# Designing a minibinder against PilT

How can a small protein cover exposed hydrophobic side chains while also satisfying the charges and backbone groups beside them? That is the problem posed by this site on the twitching motility protein PilT from Cytophagia. Every structure here is predicted, and every verdict on binding comes from scoring those modelled interfaces, not from measurement.

Target sequence: MLPILVDSSVWIAFINNQESRETTLLTDLLTEENTICTCPLIFQEVLDGIADNRDFERIKKNLETFDLLYAEPFTAAIEAANIYRLLRKNGVPMRKSNDCLIAYYAIFNNAYVLQKDGSFEQIAKYFPLKLL

Starting binder, 94 residues: MTPEELREELLALVRDFFSDYPGLGDFDDEDAEYFADFLFYILRESDDKEQFKEYAREFRAALKEFLEQHGLGNADNYDIAFFLRILFELRRRQ

This is the structural model for those sequences.
Amino acid sequence: MLPILVDSSVWIAFINNQESRETTLLTDLLTEENTICTCPLIFQEVLDGIADNRDFERIKKNLETFDLLYAEPFTAAIEAANIYRLLRKNGVPMRKSNDCLIAYYAIFNNAYVLQKDGSFEQIAKYFPLKLL
Amino acid sequence: MTPEELREELLALVRDFFSDYPGLGDFDDEDAEYFADFLFYILRESDDKEQFKEYAREFRAALKEFLEQHGLGNADNYDIAFFLRILFELRRRQ
């Protein structure tokens, strides 16, 4: 089974008890034999939004149970920048360059991305990014 | 792993999960044993992934109701789903 990288948009919606296709799918994945994974930026983005210390420690503890995808940090930064620059050259407006870095982690590790906001769909038009 | 060892591991997992809810105080051992026995039943009696998911959904509903009855009505689906993830990992190791 290919790894599934759950974007922070889906984690945040899930933590806030929002119902959507993506949070329903995450619930199913959590109860199946799957390799849900994360990367450093997603880990940070989820935790950045948690003000209460008790909630922070609880969510951190739970997220730490998932596999962390590997990428050499400087290579990942350069390749993410290349993704961003190609999209801009093709007239694709990208509001968050961080999505390009997340996309690189997924591509390099041959992982699916579960995302809510649709920004990765533009990347997938130009790069071999797999979406759930 | 023997059935008794599995049950003891499940009880420890339930107690660890409950420790994240200080509003439970010193939760009753009977409550922890109830949920551990429920998890033990799920692991022993589910025939396939679909039945496992159905039983896990029933456990999740029971746990949510229990937390709400103790004034923890802000229990997050996140915490419950992560607890069920631990249960899935235990089943995979069997």
């Amino acid at each position: 089974m290919l790894p599934i990288l759950v974007d922070s948009s889906v984690w945040i919606a899930f933590i806030n008890n929002q119902e959507s296709r993506e949070t329903t799918l995450l619930t199913d994945l959590l109860t199946e034999e799957n390799t849900i994974c994360t990367c450093p930026l997603i880990f940070q983005e989820v935790l950045d939004g948690i003000a209460d210390n008790r909630d922070f420690e609880r969510i951190k503890k739970n997220l730490e149970t998932f596999d962390l995808l590997y990428a050499e940090p400087f290579t990942a930064a350069i390749e993410a920048a290349n993704i961003y620059r190609l999209l801009r050259k093709n007239g694709v407006p990208m509001r968050k360059s961080n999505d390009c870095l997340i996309a690189y982690y997924a591509i390099f590790n041959n992982a699916y991305v579960l995302q809510k906001d649709g920004s990765f769909e533009q990347i997938a038009k130009y790069f071999p990014l797999k979406l759930l | 792993m023997t059935p008794e060892e599995l049950r003891e591991e499940l009880l420890a997992l339930v107690r660890d999960f409950f420790s994240d809810y200080p509003g439970l105080g010193d939760f009753d051992d009977e409550d922890a044993e109830y949920f551990a026995d429920f998890l033990f039943y799920i692991l022993r009696e589910s025939d396939d992934k679909e039945q496992f998911k159905e039983y896990a959904r029933e456990f999740r509903a029971a746990l949510k109701e229990f937390l709400e009855q103790h004034g923890l009505g802000n229990a997050d689906n996140y915490d419950i789903a992560f607890f069920l993830r631990i249960l899935f990992e235990l089943r995979r190791r069997q």

Each trial edits the incumbent, the best binder so far.

## 1. Asp76→Ser and Ile86→Lys

What happens when loop residue Asp76, salt-bridged to target Arg58, becomes serine, and Ile86, off the interface in helix 4, becomes lysine?

The pair is predicted to improve binding and is kept. Ser76 only grazes target Asn17, but binder Tyr78 and Arg85 gain hydrogen bonds to target Asn62 and the Leu30 backbone, respectively. Helix 4 may sit better, through either edit.

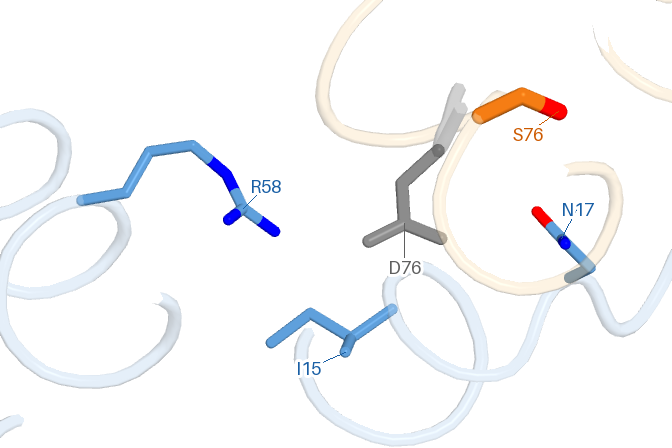
Asp76→Ser near target Ile15, Asn17 and Arg58, with the old side chain gray, the new one orange and target residues blue. These views use one predicted model apiece and draw its polar contacts as dashes; the description keeps to bonds found in a majority of the models.

## 2. Gly73→Ala, Phe82→Val and Phe88→Met

The backbone of loop residue Gly73 hydrogen-bonds to target Asn17. In helix 4, Phe82 meets target Trp11, Leu30, Asn62 and Phe66, while Phe88 covers target Thr31, Glu32 and Glu33. What if all three change?

The variant underperforms in silico and is dropped. It has no reliably modelled placement, so contacts cannot identify the cause.

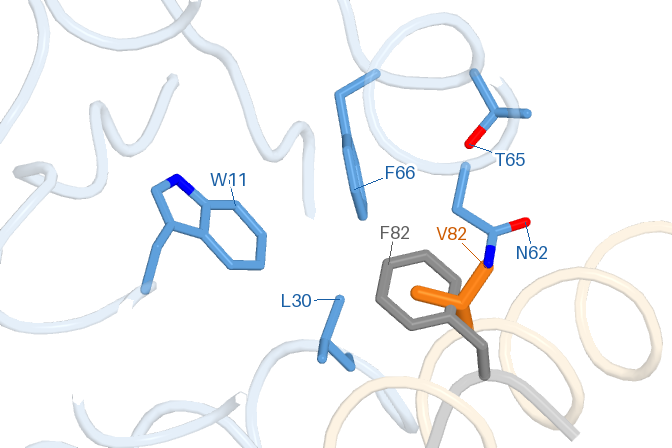
Phe82→Val beside target Trp11, Leu30, Asn62 and Phe66.

## 3. Tyr78→Asn

Can asparagine replace Tyr78 of helix 4, which nestles among target Trp11, Phe14, Ile15 and Ile59 and hydrogen-bonds to Asn62?

A far weaker binder is expected, and the incumbent stays. No dependable pose emerges. A short, polar amide probably cannot fill this largely hydrophobic pocket.

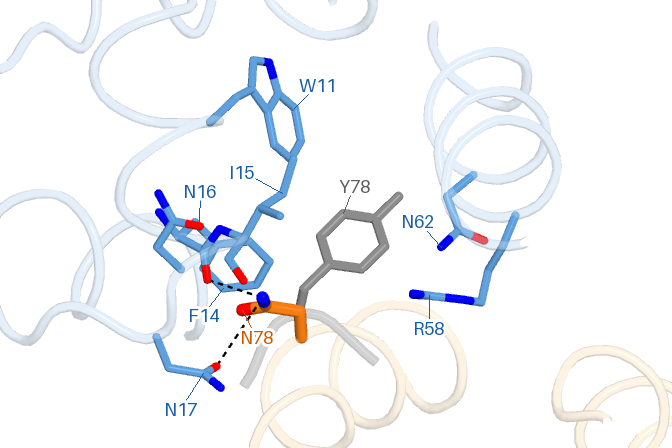
Tyr78→Asn with target Trp11, Phe14, Ile15 and Asn62.

## 4. Tyr55→Arg

What does arginine do in place of Tyr55, a helix 3 residue without lasting target contact?

It outperforms the incumbent in silico and is carried forward. Arg55 also stays off the target. Binder Lys49 gains a salt bridge to target Glu32, and binder Arg85 reaches target Phe66, while binder Tyr78 and Phe88 lose some packing. These mixed shifts do not clearly explain the gain.

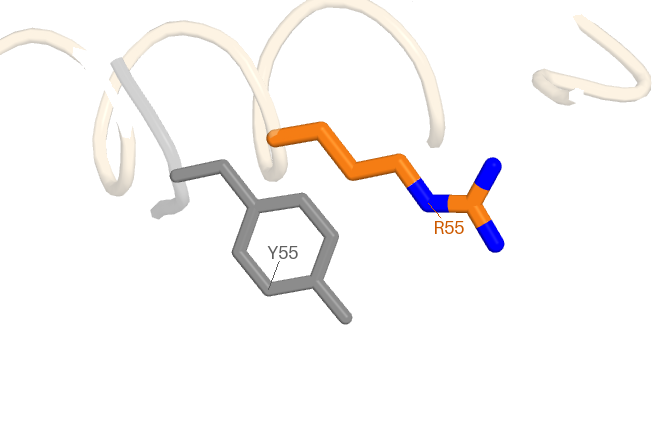
Tyr55→Arg, with no target residue near enough to draw.

## 5. Arg85→Ser

Arg85 in helix 4 lies against target Leu30 and Phe66 and hydrogen-bonds to the Leu30 backbone. How does serine fare there?

It is predicted to impair binding severely and is discarded. The binder cannot be placed with confidence. Serine likely lacks the reach for either the packing or the hydrogen bond.

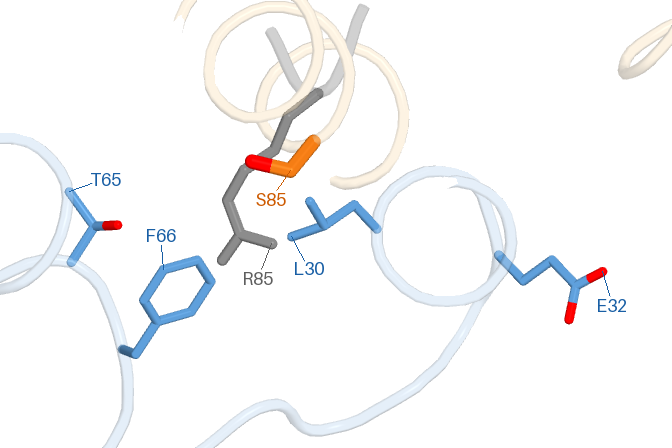
Arg85→Ser near target Leu30, Glu32 and Phe66.

## 6. Arg85→Tyr and Arg92→Asn

What if tyrosine takes Arg85's place against target Leu30 and Phe66, and asparagine replaces Arg92, helix 4's salt-bridge partner for target Glu33?

The pair underperforms by a wide margin in silico and is set aside. Its pose is uncertain. A rigid ring may be a poor substitute for arginine's flexible, charged arm, though either edit could contribute.

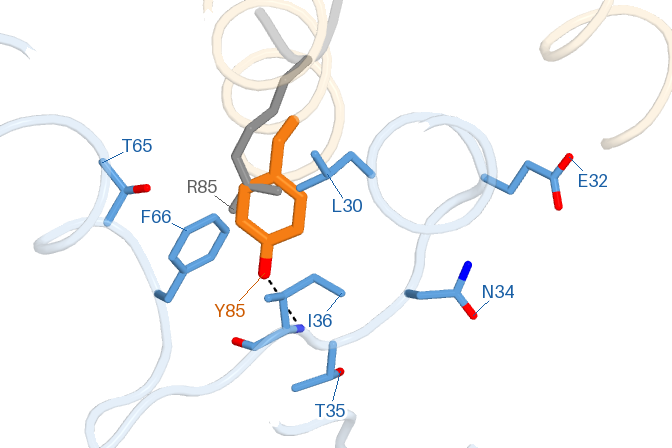
Arg85→Tyr with target Leu30, Glu32, Asn34 and Phe66.

## 7. Lys53→Val, Ser76→Thr and Arg85→Met

Lys53 in helix 3 forms a salt bridge with target Glu32, Ser76 brushes target Ile15 and Asn17, and Arg85 bonds to the target's Leu30 backbone. What follows from editing them together?

Predicted binding is greatly impaired, so the incumbent stands. No trustworthy arrangement appears. Methionine is long but cannot donate arginine's hydrogen bond, a plausible cost alongside removing Lys53's charge.

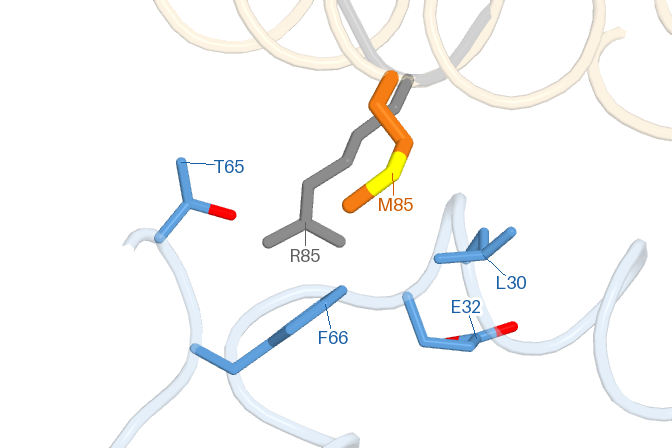
Arg85→Met, laid onto the earlier design's pose, near target Leu30 and Phe66.

## 8. Tyr78→Glu, Leu84→Ala and Arg85→Ile

How does the design respond to changing pocket-filling Tyr78, Leu84 at the edge of target Thr31, and Arg85 against target Leu30 and Phe66?

It is expected to be a much weaker binder and is not kept. Its placement is unresolved. Burying glutamate's charge and removing the donor at position 85 are both likely liabilities.

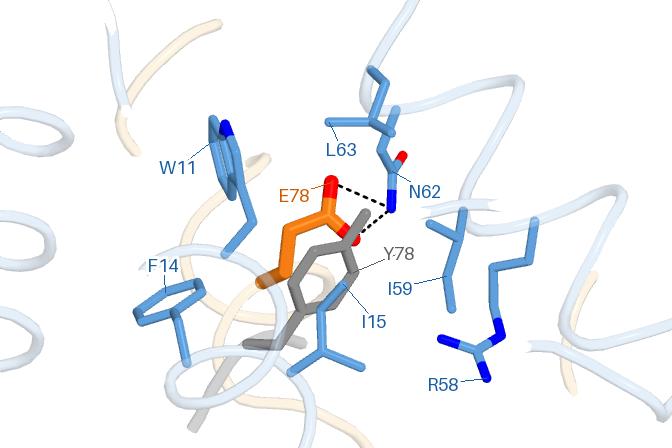
Tyr78→Glu among target Trp11, Phe14, Ile15 and Ile59.

## 9. Arg57→Ala, Tyr78→Phe and Arg92→Leu

Arg57 of helix 3 pairs with target Asp28, Tyr78 hydrogen-bonds to target Asn62, and Arg92 pairs with target Glu33. What if all become nonpolar?

Predicted binding is about the same, and the incumbent remains. Ala57 loses contact, Leu92 rests against target Glu33, and Phe78 adds target Trp11 and Leu63 to its pocket contacts. Better packing may offset the lost polar interactions.

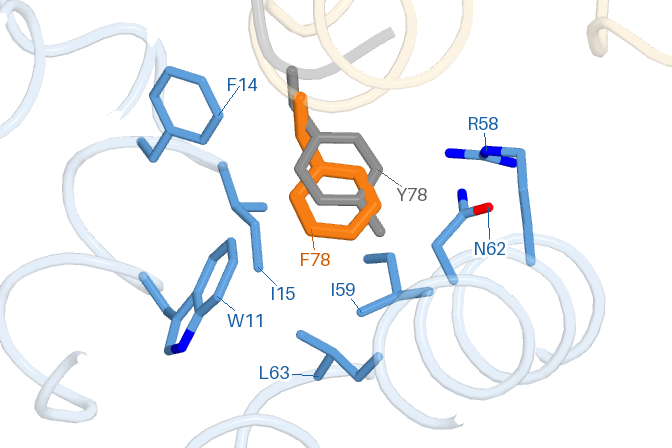
Tyr78→Phe among target Trp11, Phe14, Asn62 and Leu63.

## 10. Pro22→Lys, Ala75→Val and Tyr78→Phe

What if the same pocket edit accompanies two loop edits, at Pro22, which has no steady target contact, and Ala75, which skims target Asn17?

This combination outperforms the incumbent in silico and replaces it. Phe78 again reaches target Trp11 and Leu63, and binder Ser76 hydrogen-bonds to the target's Ile15 backbone. Lys22 stays clear and Val75 remains marginal. Phenylalanine seems to suit the pocket, but its contribution is not isolated.

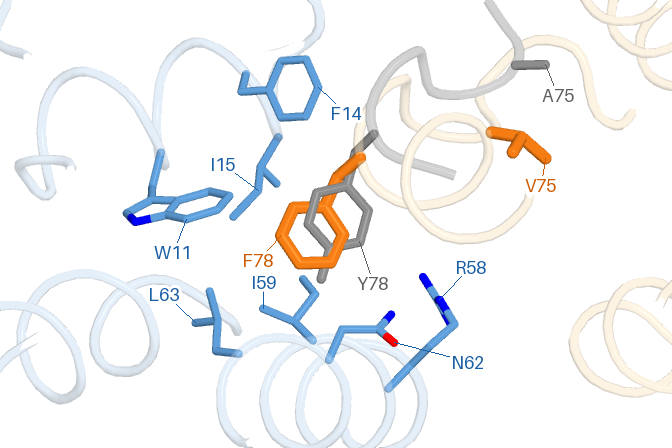
Tyr78→Phe and Ala75→Val, with target Trp11, Phe14, Ile15 and Leu63.

## 11. Phe88→Trp

How does a larger ring fare in place of Phe88, which now leans on target Thr31?

Tryptophan is predicted to impair binding and is rejected. It spreads across target Thr31, Glu32 and Glu33, while binder Arg92 loses its packing against Glu33. The added bulk may compete with that neighbour.

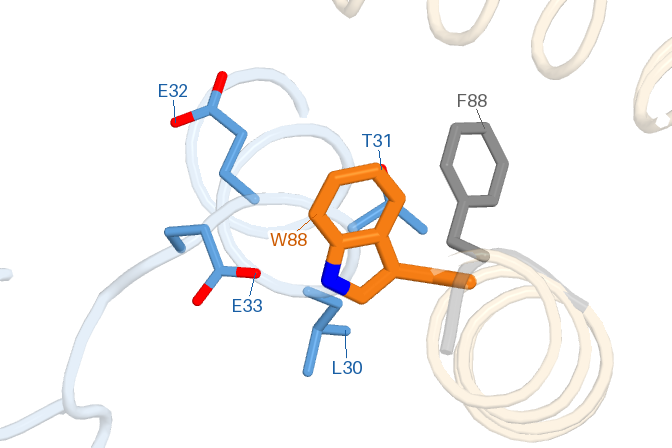
Phe88→Trp beside target Thr31, Glu32 and Glu33.

## 12. Asp20→Gly, Tyr21→Arg and Phe88→Met

In helix 1, Asp20 grazes target Arg54 and Arg58, and Tyr21 has no stable partner on the target. What if both change along with Phe88, which touches target Thr31?

The expected result is a weaker binder, so nothing is kept. Met88 retains the Thr31 contact, Gly20 just reaches target Arg54, and Arg21 approaches target Arg58. Charge repulsion is one plausible cause.

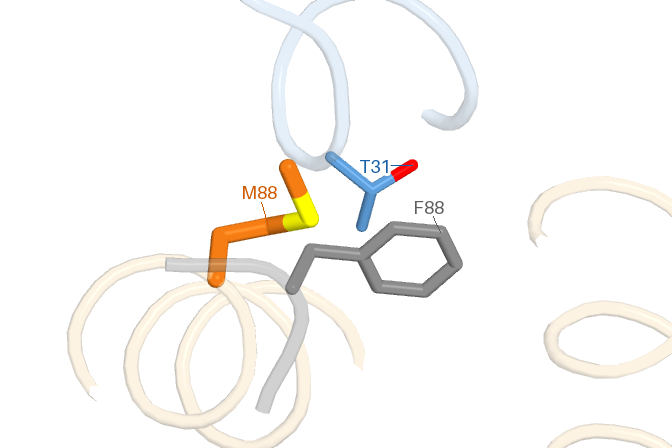
Phe88→Met next to target Thr31.

## 13. Ala81→Gly

What comes of removing the methyl group of Ala81, which sits in helix 4 against target Phe14?

The edit is predicted to improve binding and joins the incumbent. Gly81 only brushes target Phe14 and Leu30, but binder Lys53 gains packing with target Asp28 and Glu32, as does binder Phe88 with Glu32. Glycine usually destabilizes helices, yet here it may permit a closer fit.

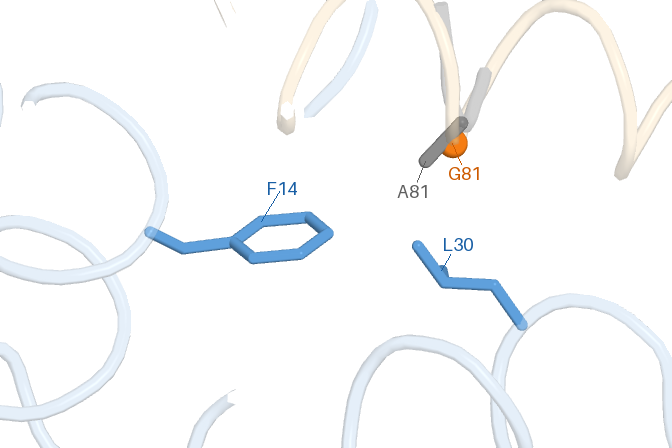
Ala81→Gly facing target Phe14 and Leu30.

## 14. Arg60→Lys

Arg60 in helix 3 rests against target Thr27. What does lysine, with the same charge, do there?

It underperforms in silico, and arginine stays. Lys60 makes no persistent contact, and binder Ser76 trades its hydrogen bond to target Ile15 for packing. Arginine's reach and flat tip may matter beyond its charge.

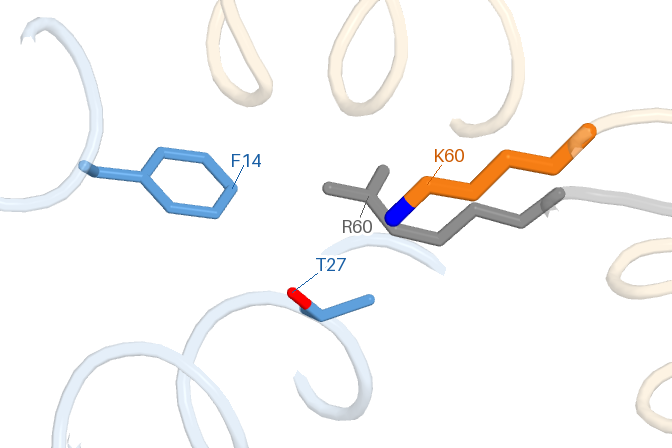
Arg60→Lys near target Phe14 and Thr27.

## 15. Phe82→Leu, Leu84→Glu and Arg85→Lys

Phe82 contacts target Trp11, Leu30, Asn62 and Phe66, Leu84 skims target Thr31, and Arg85 bonds to target Leu30. How does this triple edit fare?

Computed binding is essentially unchanged, so the incumbent holds. Leu82 keeps target Asn62 and Phe66, Glu84 stays peripheral, and Lys85 meets target Leu30 and Phe66 without the backbone hydrogen bond. Lysine may partly stand in for arginine, with possible compensation from new salt bridges linking binder Asp20 and Lys49 to target Lys61 and Glu32.

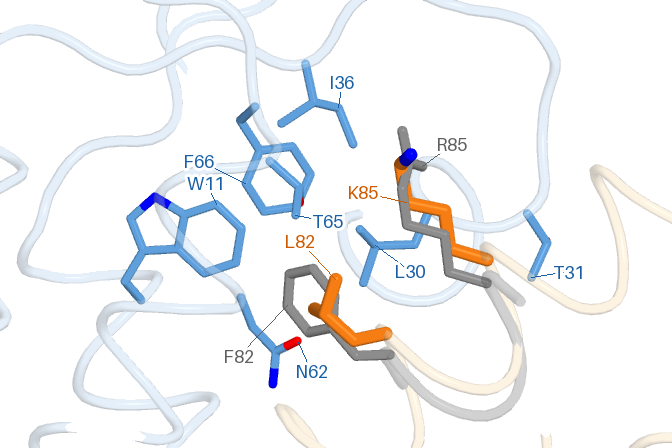
Phe82→Leu and Arg85→Lys with target Trp11, Leu30, Asn62 and Phe66.

## 16. Phe82→Val, Phe88→Leu and Arg92→Leu

What if smaller aliphatic residues replace Phe82, between target Trp11 and Phe66, Phe88, across target Thr31 to Glu33, and Arg92, salt-bridged to target Glu33?

A stronger binder is expected, and it becomes the incumbent. Val82 contacts target Asn62 and Phe66, Leu88 target Thr31 and Glu32, and Leu92 target Glu33. Binder Asp20 gains a salt bridge to target Lys61. A slimmer helix face may seat better. Phe82→Val also appears in the underperforming variant of trial 2, so the accompanying residues seem to matter.

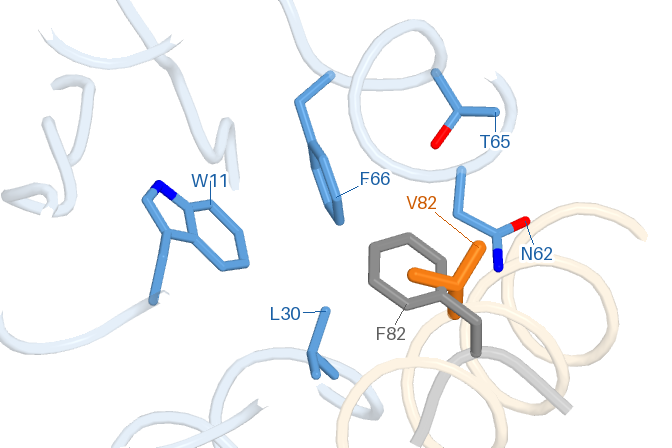
Phe82→Val near target Trp11, Leu30, Asn62 and Phe66.

## What does this target want from a binder?

The design from trial 16 is the overall best, far outperforming the start in silico with a confidently predicted interface. It carries Pro22→Lys, Tyr55→Arg, Ala75→Val, Asp76→Ser, Tyr78→Phe, Ala81→Gly, Phe82→Val, Ile86→Lys, Phe88→Leu and Arg92→Leu.

Final sequence: MTPEELREELLALVRDFFSDYKGLGDFDDEDAEYFADFLFYILRESDDKEQFKERAREFRAALKEFLEQHGLGNVSNFDIGVFLRKLLELRLRQ

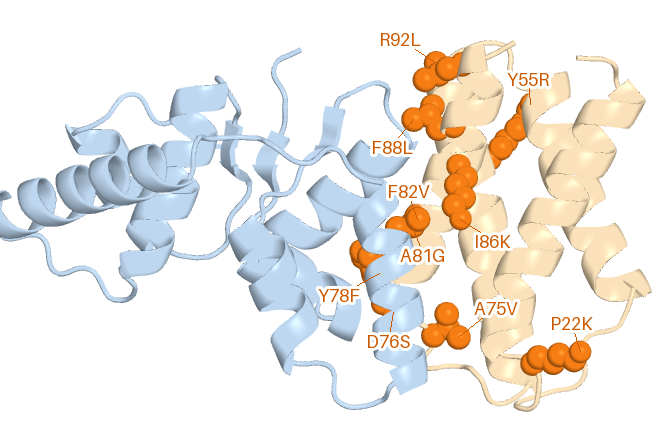
The final complex, with the target pale blue, the binder pale orange and side chains that differ from the start as orange spheres.

The predictions favor an interface carried by binder helix 4. Position 78 calls for an aromatic ring in the target pocket lined by Trp11, Phe14, Ile15, Ile59 and Leu63. Position 85 calls for a long, positive side chain: the final arginine hydrogen-bonds to the target backbone at Leu29, Leu30, Glu32 and Asn34, and lysine is tolerated in one combination.

Around these anchors, the models favor glycine at binder position 81 and, as a set, modest aliphatic residues at 82, 88 and 92. Polar contacts complete the rim, with binder Asp20, Lys53, Asn77 and Asp79 meeting target Lys61, Glu32, Asn17 and Arg58, respectively.

The predictions disfavor small polar or acidic residues at binder position 78, uncharged replacements at 85, tryptophan at 88, lysine at 60 and, more tentatively, positive charge beside target Arg58.